The target is a bacterial addiction module toxin of the RelE/StbE family, from Pseudomonadota.

Target sequence: MKLVWSRFALSDRDSIFSYIEAENPRAAVHVDEQIANAARRLLDFPDSGRPGRVAGTRELVIPRTSYVAAYLVDGDTVRILRVLHGAQMWPDEVTNDD

The site centers on a helix near the target's N terminus, with neighboring strands and loops. The binder is an antibody Fv.

Starting design: VH: QVQLLESGGKLVKPGGSLRLSCAASGFTFSSYPMIWIRQAPGKGLEWISYITGILGNTIYADSLMGRFTISRDNAKNSLYLQMNSLRTEDTAVYYCARMSIVFSSGGLPELITDHWGQGTLVTVSS VL: DIVMTQSPLSLPVTPGEPASISCRSSQSLLDPYVISLLEWYLQKPGQSPQLLIYLGSNRYSGVPDRFSGSGSGTDFTLKISRVEAEDAGVYYCMQSLDNPLTFGGGTKVEIK

Predicted structure:
């Protein structure tokens, strides 16, 4: 099994880090470490996430955070698609116009 | 004004090494993912690598076979491409480019490539 | 890798006339979390590429409204309603659904 991060998931981690770092730099590091560690555990337990909101995907709750990793398993590869805040970045809640 | 300026392109012999630089100004450099793209003379465009803004996570085109390394120094507003074991096929204009986040109608953040540098020419020849 | 195929390869156009450029991907560019990950660029002679259209149909800031993008899935079109002399150059489509990012072969628009 190998772990692959999409550009979008890596950008999600960067945005999460930046958001938390504005208030608490140590917490930003810890949250990112939890995201990375949780994703690595999927190599041993690829089915540990729940069925995702999008058909064919799974979602892993990141322990002790409000974040969820959306992923899929493709042959011997675990692919991290997105890292989303469980309540905040829901598509139905995005504002229409700016 | 967003500005990206590549430098370091020159004539190099096959098997040699070269480091390219990209100087960024007019935006908060650490907030943006960056990519390298190249264009062989008279040819199309080829993506090389990607790096995230703050955490510095990287992705490479498999065709480069581990010969190139992308890096950034956010304190210097600079992006780098270290190129090793250069081949004649690596002859190209090398561009750095910035990626930005936009939102689709469905509301998820997406990455677009919105600004390109001027390019720097690398020639690999005996 | 996702192969991007552009047509035509060369497109001579009289100023004021419309132009249409086709881009086809070897697989759907629809993604469970992202829609129509296709961008259009113009590379004017001696210049670097500049972004025209993102997400298949959205005009980038400062791009004239004579440029429009359409299509989804595997088939995409860039249209210029009235070509101007400054529109000359090579147009590229690019997919950003999956790594590696891949570009079409380009369409050279020439002003007659």
């Amino acid at each position: 099994m190998k772990l692959v991060w999409s550009r979008f998931a890596l950008s999600d981690r960067d945005s999460i880090f930046s958001y938390i770092e504005a208030e608490n730099p140590r917490a930003a590091v810890h949250v990112d470490e939890q995201i990375a560690n949780a994703a690595r555990r999927l190599l041993d337990f690829p089915d540990s996430g729940r069925p995702g909101r999008v058909a064919g995907t799974r979602e892993l709750v990141i322990p002790r955070t409000s974040y969820v990793a959306a992923y899929l398993v493709d042959g011997d590869t675990v692919r991290i698609l997105r890292v989303l805040h469980g309540a905040q970045m829901w598509p139905d809640e995005v504002t229409n116009d700016d | 004004q967003v500005q990206l300026l590549e430098s370091g392109g020159k004539l190099v012999k096959p098997g040699g090494s070269l480091r390219l630089s990209c100087a960024a100004s007019g935006f908060t450099f650490s907030s943006y993912p960056m990519i390298w793209i190249r264009q062989a003379p008279g040819k199309g465009l080829e993506w090389i690598s990607y790096i995230t803004g703050i955490l510095g996570n990287t992705i490479y085109a498999d065709s480069l076979m581990g010969r190139f390394t992308i890096s950034r120094d956010n304190a210097k507003n600079s992006l780098y491409l270290q190129m090793n074991s250069l081949r004649t096929e690596d002859t190209a204009v090398y561009y750095c480019a910035r990626m930005s986040i936009v939102f689709s109608s469905g509301g998820l953040p997406e990455l677009i490539t919105d600004h390109w540098g001027q390019g720097t020419l690398v020639t690999v020849s005996s | 890798d996702i192969v991007m195929t552009q047509s035509p390869l060369s497109l001579p156009v009289t100023p004021g006339e419309p132009a249409s450029i086709s881009c086809r991907s070897s697989q759907s560019l629809l993604d469970p979390y992202v829609i129509s990950l296709l961008e259009w660029y113009l590379q004017k002679p001696g210049q670097s590429p500049q972004l025209l259209i993102y997400l298949g149909s959205n005009r980038y800031s400062g791009v004239p409204d004579r440029f429009s993008g359409s299509g989804s899935g595997t088939d995409f079109t860039l249209k210029i309603s009235r070509v101007e002399a400054e529109d000359a150059g090579v147009y590229y489509c690019m997919q950003s659904l999956d790594n590696p990012l891949t570009f079409g072969g380009g369409t050279k628009v020439e002003i007659k």

Every structure and binding effect here is computed, not measured. Binder residues carry H: (heavy chain) or L: (light chain), numbered sequentially along each; unprefixed residues are the target's. Each variant is compared with the incumbent, the best design so far, and its mutations carry forward only if it takes over.

Q: H:Gly107 has no steady contact, H:Pro109 packs on Arg82 and bonds to it through the backbone, and L:Leu101 touches Arg7. Would H:glycine 107 to aspartate, H:proline 109 to leucine and L:leucine 101 to methionine compromise the binder's hold?

A: Unlikely; the predicted hold is about the same. H:Leu109 loses the packing but keeps the backbone bond, L:Met101 still meets Arg7, and H:Asp107 finds no partner.

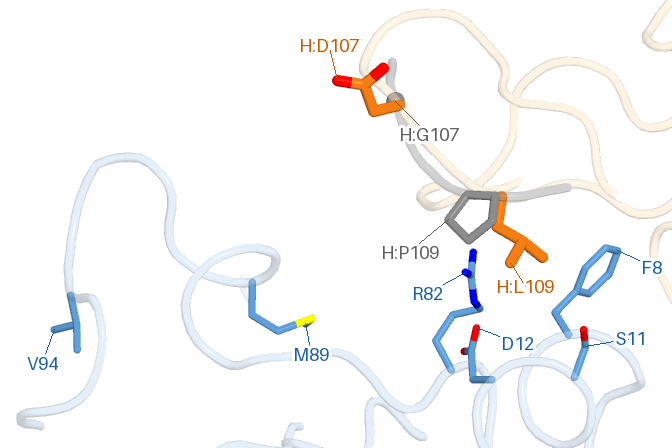
H:proline 109 to leucine and H:glycine 107 to aspartate near Arg82 and Phe8, with old side chains gray, new ones orange and target residues blue. These views use one predicted model apiece and draw its polar contacts as dashes; the text follows the consensus of the predictions, so the two can differ.

Q: H:Tyr50 hydrogen-bonds to the Arg7 backbone and packs on Arg7 and Leu10, while H:Leu111 contacts Arg7, Phe8 and Ser11. Claim: with H:tyrosine 50 to asparagine and H:leucine 111 to isoleucine, the variant binds about as well as the incumbent. True or false?

A: False; predicted binding is far worse. H:Ile111 keeps those contacts, but H:Asn50 hardly reaches Arg7, and two light-chain contacts with that arginine disappear. The missing ring is the likelier cause.

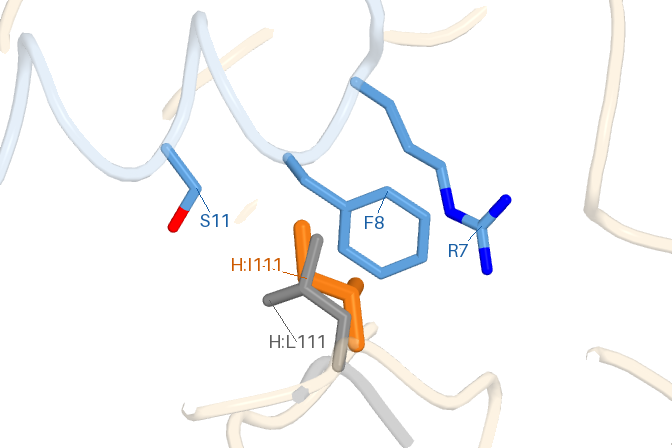
H:leucine 111 to isoleucine beside Arg7, Phe8 and Ser11.

Q: In CDR-H2, H:Thr52 and H:Ile54 both hydrogen-bond to Asp14 and together cover Leu10, Asp14, Phe17 and Ser18. How do H:threonine 52 to serine and H:isoleucine 54 to threonine rate?

A: Harmful, by prediction. Both Asp14 bonds survive and H:Thr54 adds one to Ser18, but only the Phe17 packing remains. Shrinking both side chains together may leave too little contact.

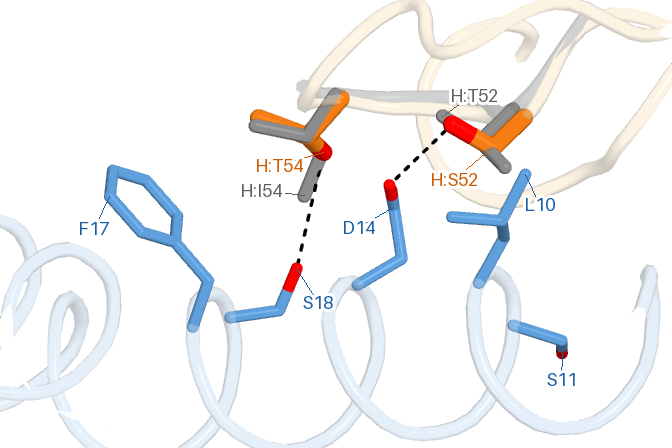
H:threonine 52 to serine and H:isoleucine 54 to threonine with Leu10, Asp14, Phe17 and Ser18.

Q: H:Leu55 lies against Arg13, Asp14 and Phe17, and the L:Ser96 backbone bonds to Arg7. Would H:leucine 55 to asparagine with L:serine 96 to tyrosine weaken the hold?

A: Yes, severely, in the prediction. No reliable binding arrangement emerges, so there are no contacts to explain it. Lost hydrophobic cover on Phe17 and crowding near Arg7 are both plausible.

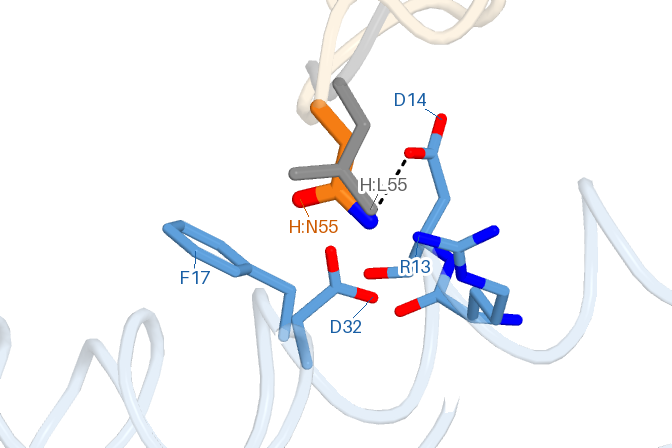
H:leucine 55 to asparagine with Arg13, Asp14 and Phe17.

Q: H:Gly53 grazes Asp14, H:Asn57 rests on Leu10, and H:Gly106 grazes Pro91. Claim: H:glycine 53 to tyrosine, H:asparagine 57 to aspartate and H:glycine 106 to tryptophan leave binding about equal. True or false?

A: False; modelled binding is much worse. The new aromatics touch Asp14 and Pro91, but H:Tyr50 loses Leu10 and H:Ile54 stops packing on Asp14. Replacing glycines may strain the loops, and H:Asp57 puts a charge against nonpolar Leu10.

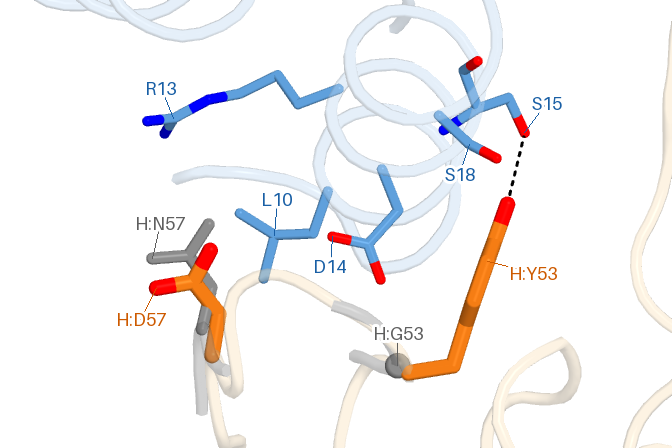
H:glycine 53 to tyrosine and H:asparagine 57 to aspartate near Leu10, Arg13 and Asp14.

Q: H:Asn57 touches Leu10, and L:Asn99 in CDR-L3 hydrogen-bonds to Arg7. How would you rate H:asparagine 57 to leucine with L:asparagine 99 to glutamate?

A: Beneficial, by prediction; this variant becomes the incumbent. L:Glu99 forms salt bridges with Arg7 and Arg79 and bonds to the Arg7 backbone, while H:Leu57 extends its packing to Arg13. An acid between two arginines is an appealing explanation, though neither mutation is tested alone.

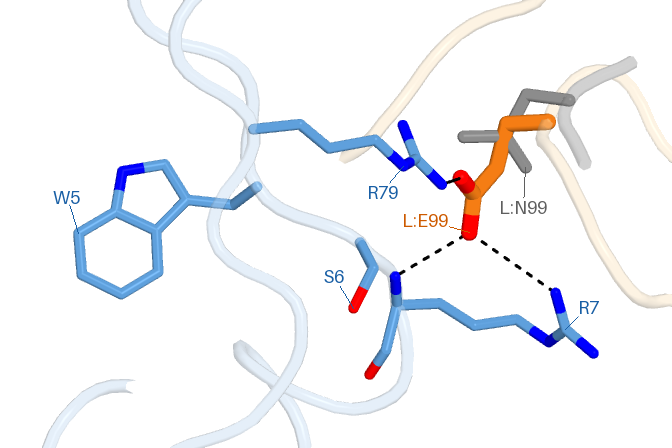
L:asparagine 99 to glutamate among Ser6, Arg7 and Arg79.

Q: In this incumbent, L:Tyr33 of CDR-L1 sits among Val54, Ala70, Leu81, Trp90 and Pro91, and L:Glu99 bridges two arginines. Would L:tyrosine 33 to arginine and L:glutamate 99 to glycine loosen the hold?

A: Yes, the predicted hold weakens. L:Arg33 only brushes Arg82, and L:Gly99 keeps just a backbone bond to Arg7. Giving up both hydrophobic packing and salt bridges probably accounts for it.

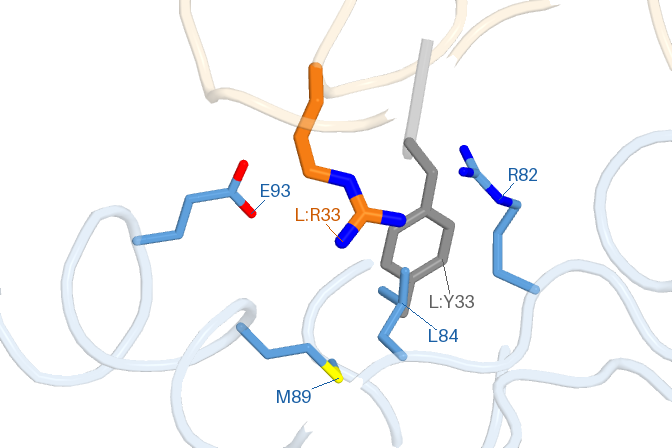
L:tyrosine 33 to arginine near Arg82, Leu84 and Met89, with the old binder overlaid on the new pose.

Q: H:Ile59 covers Arg7 and Leu10, L:Tyr33 occupies its hydrophobic patch, and L:Leu37 meets Phe8. Claim: H:isoleucine 59 to glycine, L:tyrosine 33 to lysine and L:leucine 37 to phenylalanine make little difference. True or false?

A: False; binding is predicted to fall sharply. L:Phe37 still meets Phe8, but H:Gly59 and L:Lys33 make no lasting contact, and L:Glu99 loses its Arg7 salt bridge. Stripping two packing sites is the probable cost.

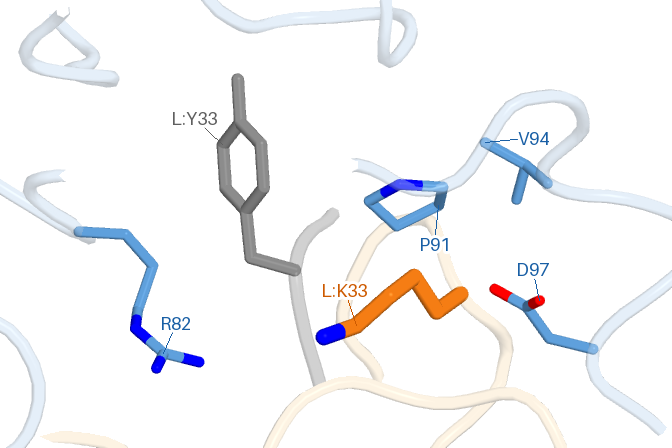
L:tyrosine 33 to lysine near Arg82 and Pro91, with the old binder overlaid on the new pose.

Q: H:Tyr50 holds Arg7 and Leu10, and L:Leu101 also flanks Arg7. How do H:tyrosine 50 to threonine and L:leucine 101 to phenylalanine rate?

A: Very harmful, in the model. L:Phe101 stays against Arg7, but H:Thr50 falls out of contact and L:Glu99 loses its Arg7 salt bridge. As with asparagine, a short side chain at H:50 seems unable to reach the helix.

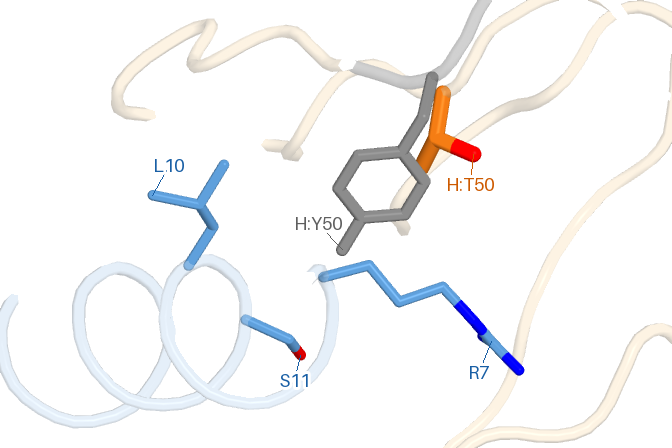
H:tyrosine 50 to threonine facing Arg7, Leu10 and Ser11.

Q: H:Thr52 contacts Leu10 and Asp14, H:Met99 in CDR-H3 skims Arg7, and L:Pro32 touches Val54. Would H:threonine 52 to serine, H:methionine 99 to glutamate and L:proline 32 to isoleucine compromise the hold?

A: Unlikely; the predicted hold tightens, making this the incumbent. The binder shifts, H:Glu99 forms a salt bridge with Arg7, and the H:Gly53 backbone joins H:Ser52 in bonding to Asp14. L:Ile32 stays on Val54. The new charge pair may help, but credit is uncertain, especially as H:Ser52 also appeared in a weaker variant.

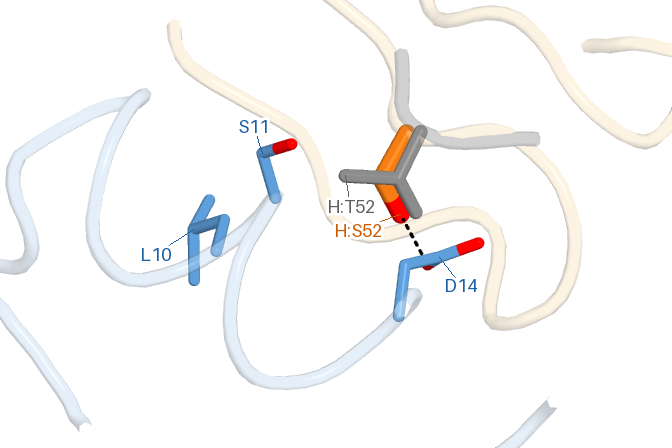
H:threonine 52 to serine beside Leu10, Ser11 and Asp14.

Q: H:Glu110 only skirts Phe8 and Arg82, and L:Tyr33 now just grazes Arg82 and Leu84. Claim: H:glutamate 110 to tyrosine with L:tyrosine 33 to phenylalanine binds about as well as the incumbent. True or false?

A: False; it is predicted to bind better and takes over. H:Tyr110 packs on Phe8, and L:Phe33 settles against Arg53, Leu84 and Met89. Added nonpolar contact probably outweighs the lost salt bridge between L:Glu99 and Arg7.

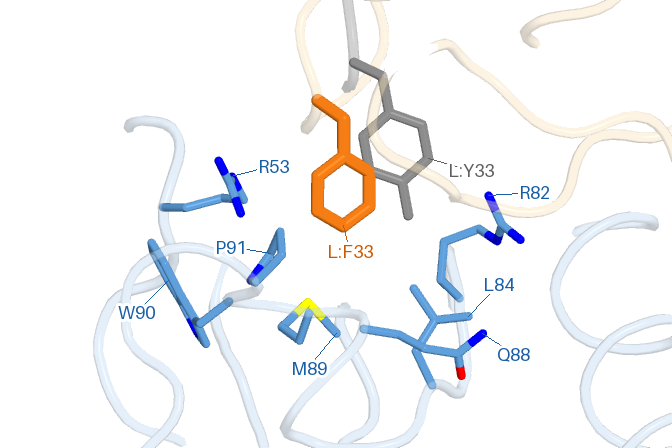
L:tyrosine 33 to phenylalanine among Arg53, Leu84 and Met89.

Q: The H:Gly53 backbone bonds to Asp14, while L:Glu99 contacts Ser6 and Arg7 and pairs with Arg79. How do H:glycine 53 to tyrosine and L:glutamate 99 to tyrosine rate?

A: Harmful, according to the prediction. H:Tyr53 keeps its bond, but L:Tyr99 merely brushes Trp5, and H:Tyr50 loses its Arg7 backbone bond. A neutral ring seems a poor substitute for the acid.

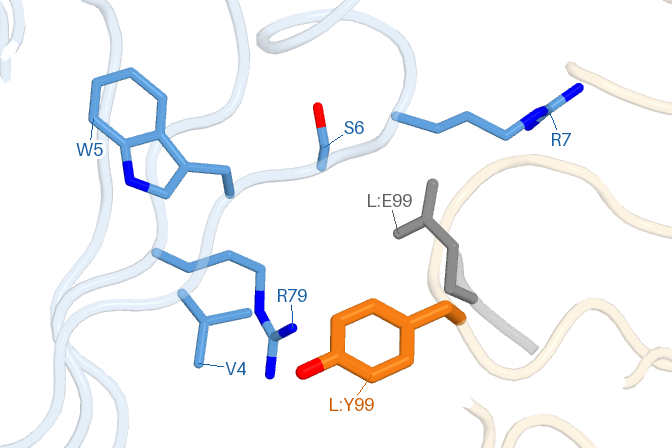
L:glutamate 99 to tyrosine near Trp5, Arg7 and Arg79.

Q: H:Leu55 covers Arg13, Asp14 and Phe17; L:Phe33 meets Arg53, Leu84 and Met89; L:Leu37 touches Phe8. Would H:leucine 55 to aspartate, L:phenylalanine 33 to tyrosine and L:leucine 37 to glutamate weaken the hold?

A: Yes, the modelled loss is large. H:Asp55 gives up the packing and sits near the like charges of Asp14 and Asp32, while H:Ser52 loses Asp14. L:Tyr33 keeps most of its contacts, and L:Glu37 lays a charge against Phe8. Both acids look mismatched.

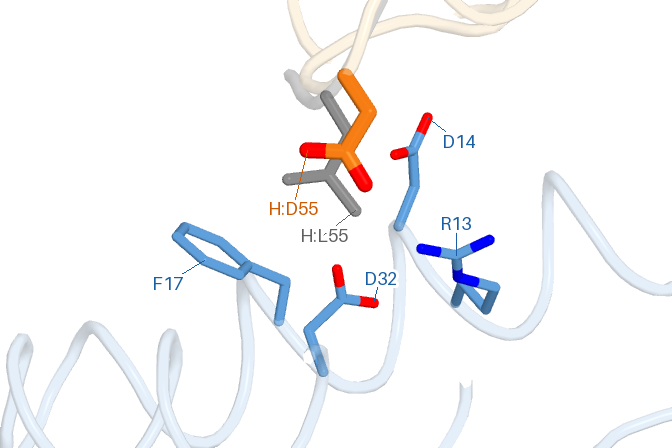
H:leucine 55 to aspartate with Asp14, Phe17 and Asp32.

Q: H:Ile54 touches Phe17 and bonds to Asp14 through its backbone, while H:Thr58 grazes Leu10. Claim: H:isoleucine 54 to asparagine with H:threonine 58 to asparagine leaves binding about equal. True or false?

A: True, as predicted here. H:Asn54 keeps both contacts and adds hydrogen bonds to Ser18 and Glu21, perhaps offsetting the bond H:Tyr50 loses to Arg7. H:Asn58 stays peripheral.

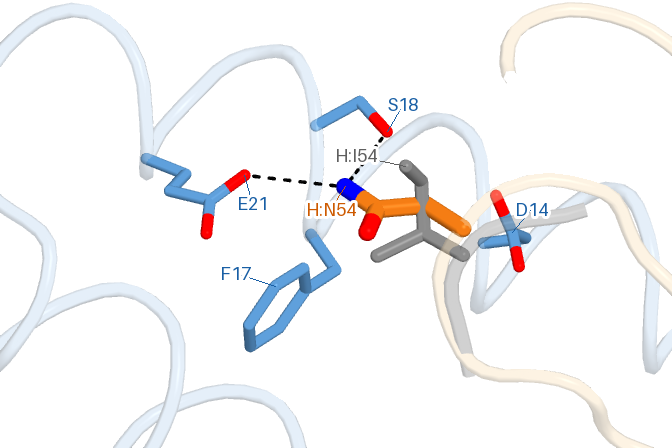
H:isoleucine 54 to asparagine beside Phe17, Ser18 and Glu21.

Q: H:Leu57 lies on Leu10 and Arg13, and the L:Ser96 backbone bonds to Arg7. How would you rate H:leucine 57 to glycine with L:serine 96 to alanine?

A: Neutral, by prediction. H:Gly57 nearly loses contact, L:Ala96 preserves the backbone bond, and L:Glu99 regains its Arg7 salt bridge. The leucine appears dispensable, hinting that its earlier gain owed more to the accompanying glutamate.

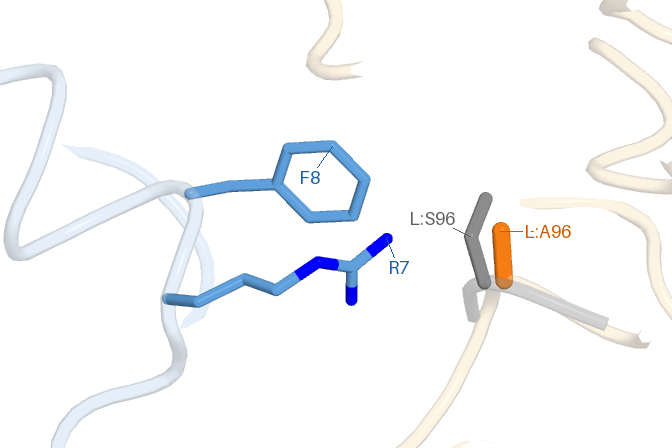
L:serine 96 to alanine next to Arg7 and Phe8.

Q: H:Tyr110 rests on Phe8, and L:Ser96 has its backbone bond to Arg7. Would H:tyrosine 110 to methionine with L:serine 96 to alanine compromise the hold?

A: Unlikely; the computed hold hardly changes. Both contacts persist, suggesting that Phe8 accepts a flexible nonpolar partner as readily as a ring.

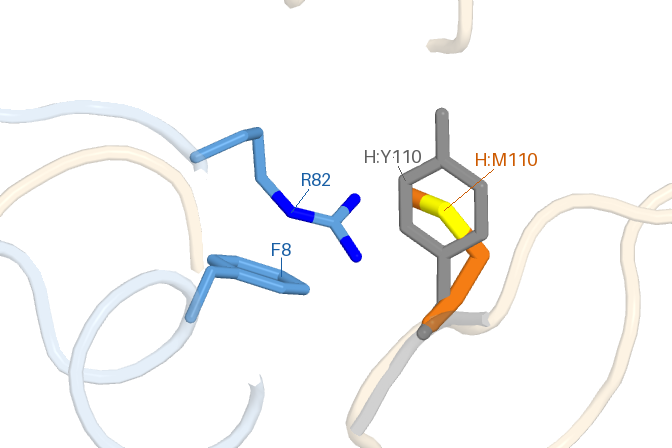
H:tyrosine 110 to methionine with Phe8 and Arg82.

Q: H:Pro109 contacts Arg82 and Leu84, H:Leu111 packs on Arg7, Phe8 and Ser11, and L:Glu99 engages Ser6, Arg7 and Arg79. Claim: H:proline 109 to phenylalanine, H:leucine 111 to glutamate and L:glutamate 99 to valine leave binding about equal. True or false?

A: False; expected binding is worse. H:Glu111 gains a salt bridge to Arg7 and a bond to Ser11, but H:Phe109 leaves Leu84 and L:Val99 has no stable partner. Moving the acid apparently fails to replace the link to Arg79.

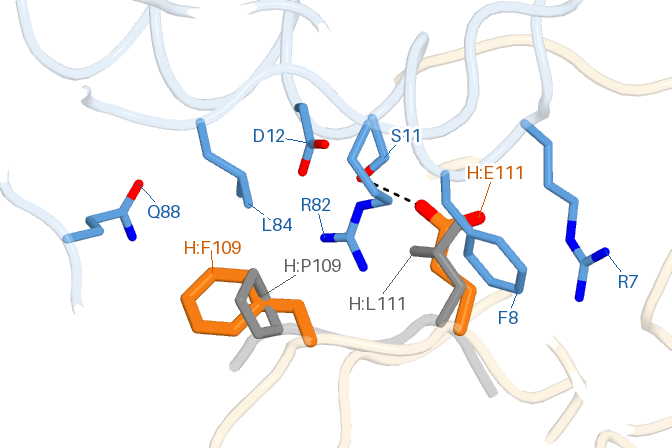
H:leucine 111 to glutamate and H:proline 109 to phenylalanine near Arg7, Phe8, Ser11 and Arg82.

Q: H:Ile59 packs on Arg7 and Leu10, and H:Ile101 skims Ser11 and Ser15. How do H:isoleucine 59 to valine and H:isoleucine 101 to histidine rate?

A: Neutral, in the prediction. H:Val59 keeps Arg7 but loses Leu10, while H:His101 hydrogen-bonds to Ser11. The small loss and gain may cancel.

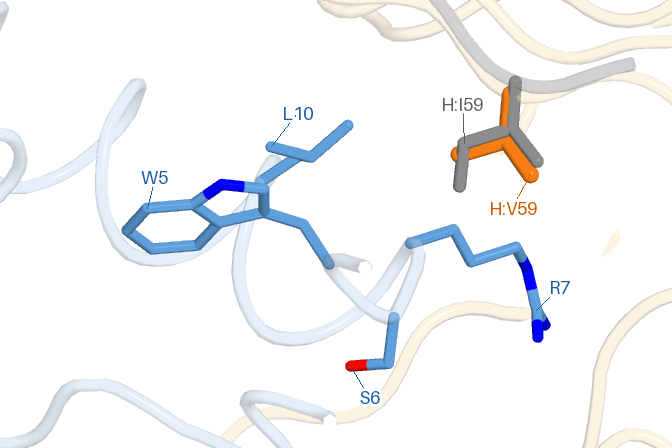
H:isoleucine 59 to valine near Arg7 and Leu10.

The best design is the variant that introduced H:Tyr110 and L:Phe33, and it also carries H:Ser52, H:Leu57, H:Glu99, L:Ile32 and L:Glu99. It is predicted to bind far better than the start, with a confidently modelled interface.

Final design: VH: QVQLLESGGKLVKPGGSLRLSCAASGFTFSSYPMIWIRQAPGKGLEWISYISGILGLTIYADSLMGRFTISRDNAKNSLYLQMNSLRTEDTAVYYCARESIVFSSGGLPYLITDHWGQGTLVTVSS VL: DIVMTQSPLSLPVTPGEPASISCRSSQSLLDIFVISLLEWYLQKPGQSPQLLIYLGSNRYSGVPDRFSGSGSGTDFTLKISRVEAEDAGVYYCMQSLDEPLTFGGGTKVEIK

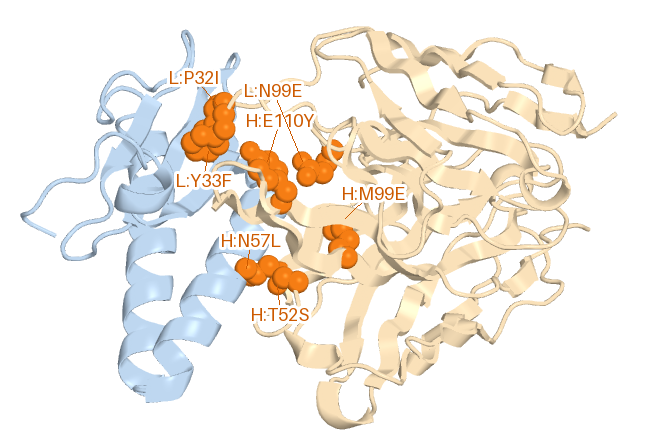
The final complex, with the target pale blue, the binder pale orange and side chains that differ from the start as orange spheres.

The predictions favor a binder that surrounds Arg7, with tyrosine at H:50, nonpolar side chains at H:59, H:111 and L:101, and glutamates at H:99 and L:99, the latter reaching Arg79. Along the helix, they favor leucine at H:55 against Phe17, with H:Ser52 and the CDR-H2 backbone bonding to Asp14. They also favor tyrosine or methionine at H:110 over Phe8, and phenylalanine at L:33 against Leu84 and Met89. H:54, H:57 and L:96 tolerate some substitutions.

Since mutations always come in groups, individual assignments remain inferences. The predictions disfavor short side chains at H:50, polar or acidic ones at H:55, positive charge at L:33, tyrosine in place of H:Gly53, and removing the acid at L:99.